The starting design was an 85-residue helical minibinder that laid its first and fourth helices against its target, an Activator of Hsp90 ATPase homologue 1/2-like C-terminal domain-containing protein.

Target sequence: MTDNELDDQPIEEETTELRITRTVDTPREHLWEAWTDPEQVAKWWGPNGFTTTVHEMNVRLGSVWRFVMHGPDGADYRNEFVSDEIVEPERLIYTHPPNEENGFLRFQVTVAFDEGDGGRNDLTFRMDFDSAAERETLEEFGGVEAADQTLDRLGGFLTNGGAGGGE

Starting binder sequence: QFSYMAAALYFALEAGGSEEAREIYRKALDLAEARGGGFREFIEYLYRLFKPLYERLKREGRATPIEEKVYRYLERMMREYERRR

Predicted structure:
Amino acid sequence: MTDNELDDQPIEEETTELRITRTVDTPREHLWEAWTDPEQVAKWWGPNGFTTTVHEMNVRLGSVWRFVMHGPDGADYRNEFVSDEIVEPERLIYTHPPNEENGFLRFQVTVAFDEGDGGRNDLTFRMDFDSAAERETLEEFGGVEAADQTLDRLGGFLTNGGAGGGE
Amino acid sequence: QFSYMAAALYFALEAGGSEEAREIYRKALDLAEARGGGFREFIEYLYRLFKPLYERLKREGRATPIEEKVYRYLERMMREYERRR
Repeated sequence: MTDNELDDQPIEEETTELRITRTVDTPREHLWEAWTDPEQVAKWWGPNGFTTTVHEMNVRLGSVWRFVMHGPDGADYRNEFVSDEIVEPERLIYTHPPNEENGFLRFQVTVAFDEGDGGRNDLTFRMDFDSAAERETLEEFGGVEAADQTLDRLGGFLTNGGAGGGE
Repeated sequence: QFSYMAAALYFALEAGGSEEAREIYRKALDLAEARGGGFREFIEYLYRLFKPLYERLKREGRATPIEEKVYRYLERMMREYERRR
């Protein structure tokens, strides 16, 4: 009888983070522009079936970013967050602050672009929560799946010549 | 104009909710919008409409795992909003 699969708890069992990593064939400067140019963000942001209008996006420490996602159900969904750190072209950190309109859920997002071999870059998308219970709340509603879809759309946008896509 | 958390609930119910649950979601959104309400009012309407549906689906053995998660979230939010009155 083997007991290897029963000895250890999963590493993520009590974590307060959710993490997605991609390796992409895109220069780091293009990844940076896709995340910081409001016209580009408006073309890829959101899970499948959503479109996005960027109302305010100034890439400056402490600025508020205001997006509205337009759902396939015909409803509009407000998304607002605050820039915490900007290190061009390698890292963005921003916070979704808690309020009554988001059920008091706070989390911080880190987006990092690390250069790899042969012109490939690693994209890390990390969400950090105040507690495992808050992480579980977003995870229960498919937050990882939604982020995966959004990053897949980013990938499609970059493949279609994202730096030149204007409309 | 609802918070991204309403979008998260929409996404969850599209992925694993019954047609009845999705219809209740839409009705709750419409009620909240008609009253100029935000996420709190939406949650309150959704809870009131979703609870009897969920209880019936559960008795019939038809409640999906997502519907159970949504119901438990709504219970937590109703308690949270009561605490903050």

All structures and binding outcomes here were predicted by computation, and none was measured in an experiment.

The binder's F2 and Y4 formed backbone hydrogen bonds with the target strand carrying D76 and R78. Along binder helix 1, M5, A8, L9 and A12 gathered around the target's F141, while F11 lay against target G142, E145, A146 and Q149. Helix 2 reached the target's Y77, and helices 3 and 4 met the target loop from E100 to F104. Each step made one or more replacements in the parent sequence, meaning the best design up to that point, and was judged against it.

Step 1, L9->F in helix 1, made the modelled interaction much weaker. Leucine had rested against the target's F141, whereas phenylalanine only grazed it. Both side chains are hydrophobic, so the difficulty was probably shape: a broad, rigid ring cannot always settle where a branched aliphatic chain fits.

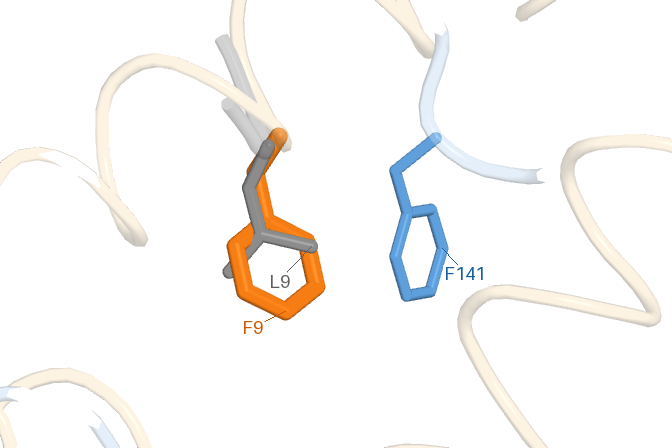
L9->F beside target F141, with the old side chain in gray, the new one in orange and target residues in blue. Dashes in these pictures mark polar contacts in a single prediction; a bond that most other predictions lack is treated as absent in the text.

In step 2, Y25->K in helix 2, the modelled interaction got weaker. The binder's tyrosine had hydrogen-bonded to the target's Y77, and the flexible lysine found no lasting partner. Binder F11 also shifted toward target F50 and away from G142, E145 and Q149, suggesting that Y25 helped set the position of the wider interface.

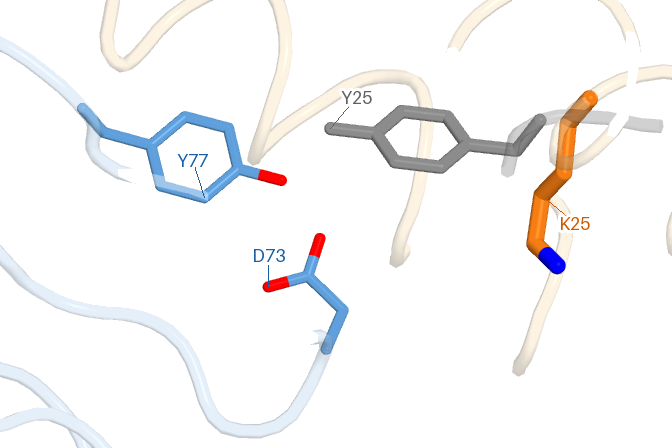
Y25->K, shown with target D73 and Y77.

Step 3 introduced F11->L/A12->D in helix 1, and the modelled interaction weakened sharply. In the parent sequence, F11 had covered the target surface around A146, and A12 had touched target F141. The variant could not be placed reliably on the target, so its contacts were unknown. Putting a charged aspartate beside an aromatic ring was plausibly costly, but that could not be separated from the loss of the binder's phenylalanine.

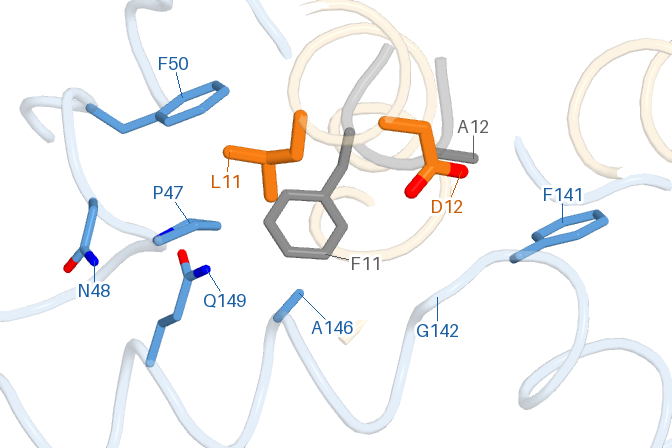
F11->L/A12->D among target residues including F50, F141, A146 and Q149.

Y4->H/A8->P, also in helix 1, gave a weaker modelled interaction in step 4. Histidine kept the backbone bond to target R78 and added hydrogen bonds to N79 and H96, while giving up tyrosine's contacts with N102 and F107. Proline still touched target F141, but binder M5 no longer did. Proline lacks the amide hydrogen used in helical bonding and may have distorted the helix, although neither replacement was tested alone.

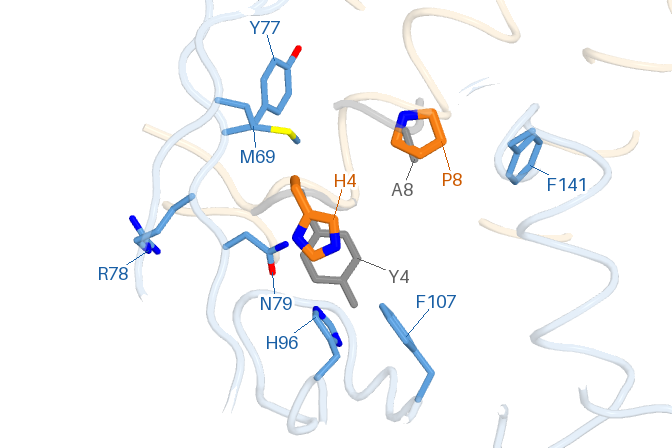
Y4->H/A8->P with target residues including R78, N79, H96 and F141.

Step 5 introduced Y4->Q/A15->R in helix 1, and the modelled interaction got stronger. Tyrosine had bonded through its backbone to target R78 and leaned on N79, N102 and F107; the slimmer glutamine concentrated on N79, with a hydrogen bond of the kind that suits two amides. At position 15, alanine had made no stable contact, whereas the long, positive arginine reached the target's E145 in a salt bridge. Either change or both could have supplied the gain. This variant became the parent sequence.

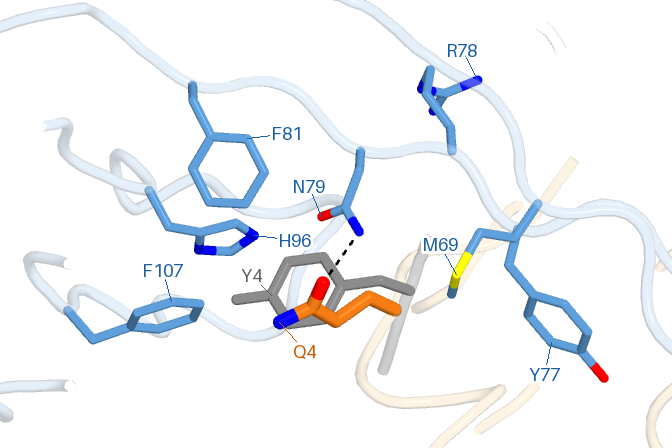
Y4->Q with target residues including R78, N79, H96 and F107.

With K27->R in helix 2, step 6 left the modelled interaction about the same. Neither side chain engaged the target steadily, and the positive charge was preserved. The neighbouring binder residue R26 lost a hydrogen bond to the backbone of target D73 at no evident cost. The replacement was not kept.

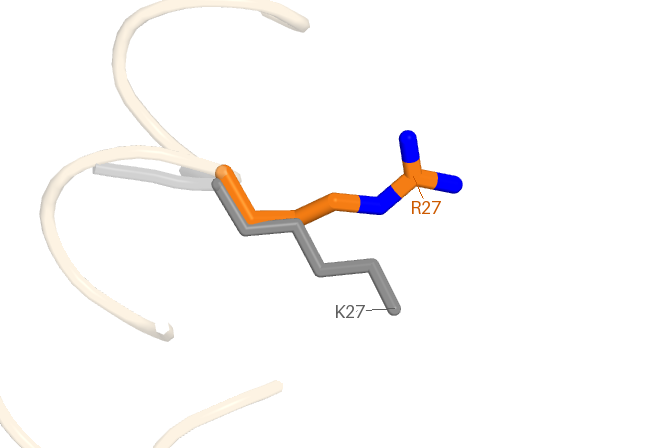
K27->R on the binder, with no target residue near enough to be drawn.

Step 7 tried L29->I in the same helix, and the modelled interaction hardly changed. Leucine had only brushed the target's D73, A75 and Y77, and its isomer was just as loosely placed by A75 and Y77. Binder R15 gained a hydrogen bond to the backbone of target E140 and contact with G142, while binder R26 lost its bond to D73. These shifts may have offset each other, and leucine stayed.

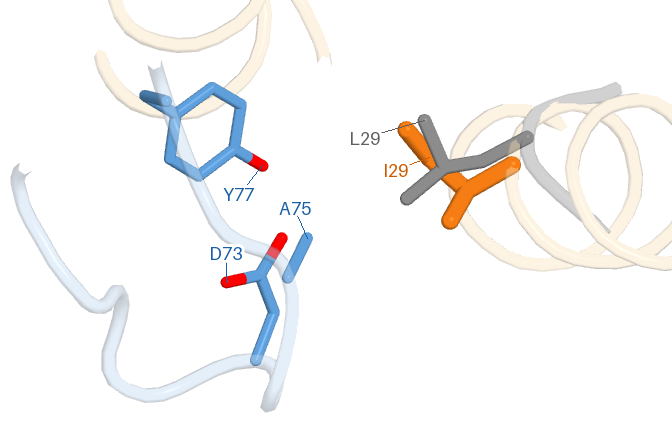
L29->I near target D73, A75 and Y77.

After step 8, R15->S/F39->H in helices 1 and 3, the modelled interaction was far weaker. The short, neutral serine lost the salt bridge to target E145. Binder F39 had spread across target E101, N102 and G103 and bonded to E101 through its backbone, but histidine merely touched E101. Binder F11 also came away from target E145, A146 and Q149. Separate parts of the interface had loosened together, so neither replacement could be given the whole blame.

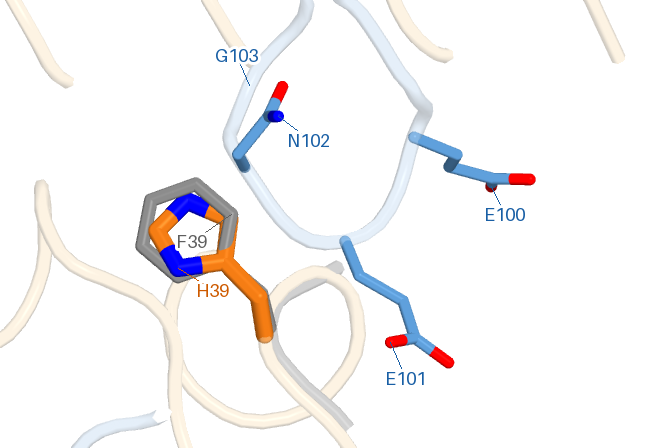
F39->H beside target E100, E101, N102 and G103.

E80->A in helix 4 made no appreciable difference to the modelled interaction in step 9. Alanine touched the target's F104 as glutamate had, which suggested that this contact did not need the carboxylate. Binder F11 lost touch with target Q149 without a clear penalty. The parent sequence kept its glutamate.

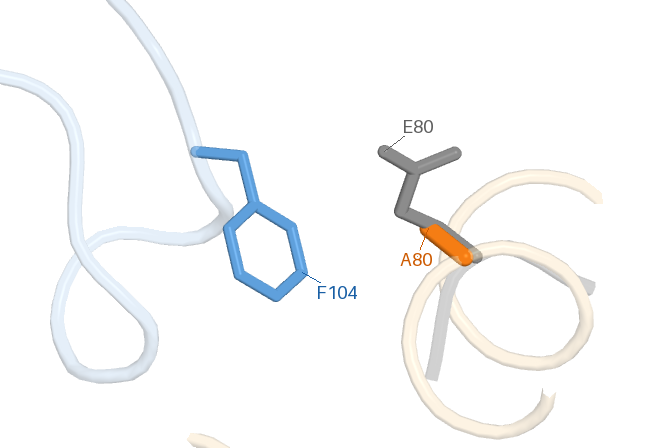
E80->A next to target F104.

Step 10 made the single replacement F11->R in helix 1, which weakened the modelled interaction. Phenylalanine had lain across target G142, E145, A146 and Q149. Arginine went to target P47 and F50 instead, forming no salt bridge with E145, and binder A8 lost contact with target F141. This patch appeared to prefer a flat, nonpolar ring to a positive charge, despite the acidic residue within it.

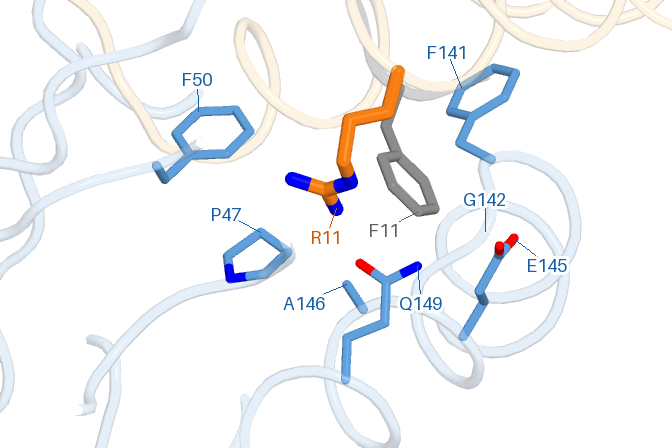
F11->R with target residues including P47, F50, E145 and A146.

In step 11, Q4->K/F11->Y in helix 1 produced a much weaker modelled interaction. Lysine retained a hydrogen bond to target N79 and lay against H96 and F107. Tyrosine left the patch that phenylalanine had occupied, touching target F50 and hydrogen-bonding to the backbone of N48. A hydroxyl is costly to bury without a partner and may have redirected the ring, though the new charge at position 4 could also have contributed.

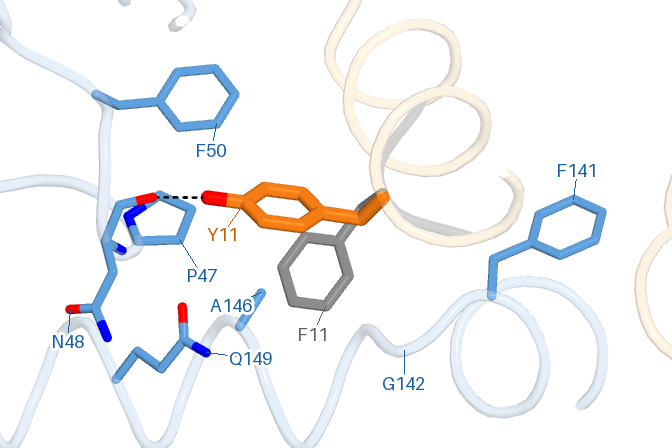
F11->Y with target residues including N48, F50, G142 and A146.

Step 12, S3->L/F11->M, altered the N-terminal loop and helix 1 and greatly weakened the modelled interaction. Serine had sat by target N102, whereas leucine lodged against M69, Y77, R78 and N79. Binder F2 lost its backbone bonds to target D76 and R78, so the added hydrophobic contact seemed to come at the expense of strand pairing. Methionine touched target P47 and kept only A146 from the phenylalanine's patch. Either disturbance could have mattered.

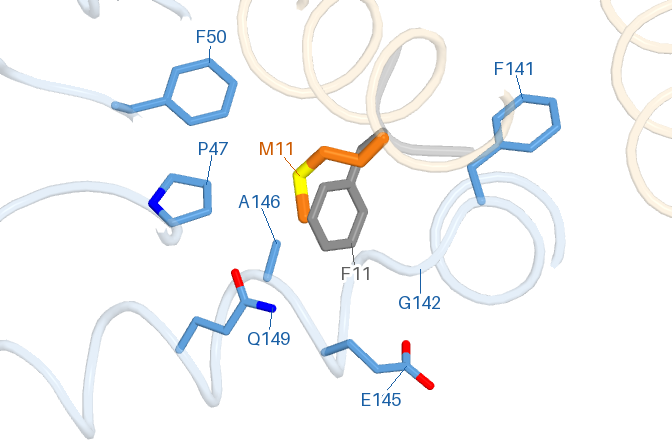
F11->M with target residues including P47, E145, A146 and Q149.

K69->A in helix 4 strengthened the modelled interaction in step 13. Lysine had touched the target's E140 without forming a salt bridge, and alanine kept that contact. Elsewhere, binder M5 gained contact with target L138, while binder A8 lost contact with F141. Alanine favors helices, and trimming a long, mobile side chain may have let the surfaces settle, but the contacts did not clearly explain the gain. The replacement joined the parent sequence.

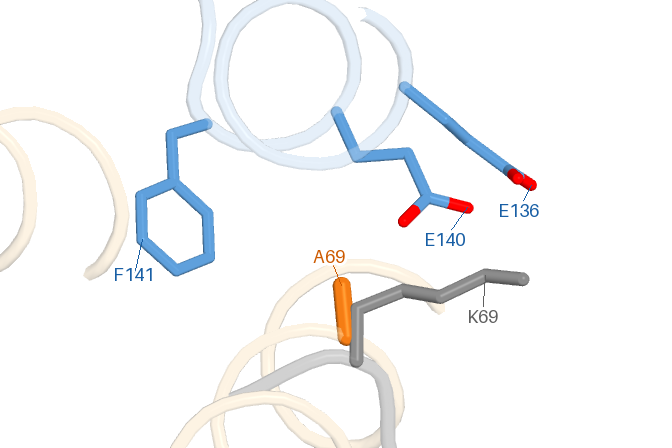
K69->A near target E136, E140 and F141.

Step 14 placed F2->W in the N-terminal loop, and the modelled interaction held roughly steady. Tryptophan preserved the backbone bonds to target D76 and R78 and added contact with Y77. Since the larger ring brought no clear benefit, this position probably contributed mainly through its backbone. Phenylalanine was retained.

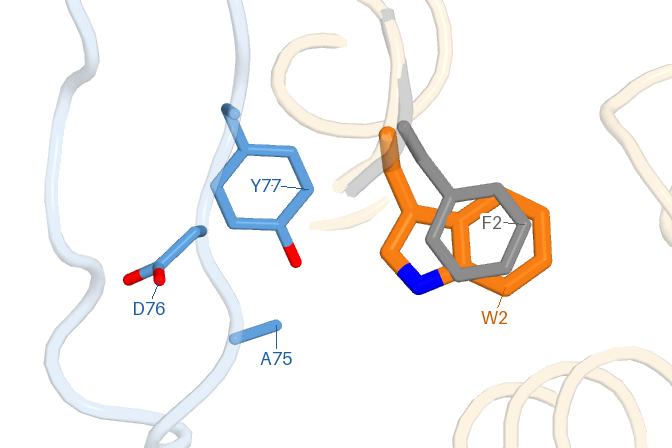
F2->W alongside target A75, D76 and Y77.

With F39->S/Y81->T in helices 3 and 4, the modelled interaction got weaker in step 15. Serine still touched target E101 but lost the hydrogen bond to it and the contacts with N102 and G103. Binder Y81 had bonded to the backbone of target E100 and rested against E100 and F104, whereas threonine had no stable partner. The small side chains presumably covered this loop less well than the rings had, though their separate effects were unknown.

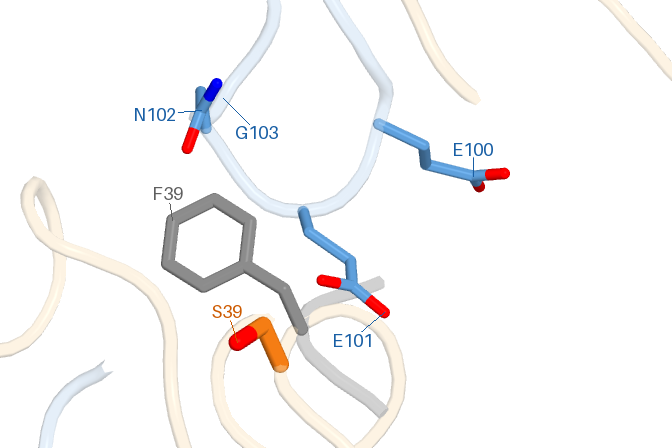
F39->S beside target E100, E101, N102 and G103.

The best design overall was the one from step 13, carrying Y4->Q/A15->R/K69->A. Its modelled interaction was far stronger than that of the starting design, and its interface was predicted with confidence.

Final binder sequence: QFSQMAAALYFALERGGSEEAREIYRKALDLAEARGGGFREFIEYLYRLFKPLYERLKREGRATPIEEAVYRYLERMMREYERRR

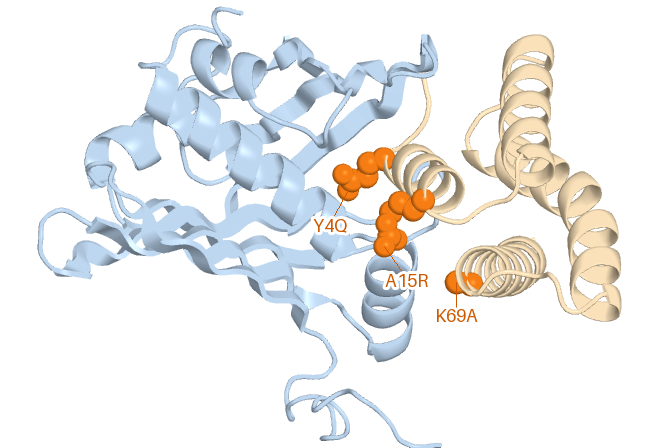
The whole final complex, with the target in pale blue, the binder in pale orange and side chains that differ from the start as orange spheres.

Taken together, the predictions favored a binder that paired its N-terminal backbone with the target's D76 and R78 and surrounded target F141 with well-fitted, largely nonpolar side chains: M5, L9, A12, V70 and Y73. They favored phenylalanine at binder position 11, tyrosine at 25 to bond with target Y77, and aromatic rings at 39 and 81 against the target loop from E100 to F104, although those two positions were changed only in combinations. Glutamine at 4 and arginine at 15 were favored as a pair. In the final model, Q4 hydrogen-bonded to target N79, H96 and the backbone of R78, while R15 lay against target G142, so its salt bridge was not a constant feature. Alanine suited position 69 better than lysine, and positions 2, 27, 29 and 80 tolerated the replacements tried.

The predictions argued directly against phenylalanine at binder position 9, arginine at 11 and lysine at 25. Less certainly, because the evidence came from paired replacements, they also argued against bulk at 3, proline within helix 1 and an acidic side chain at 12, facing the target's F141.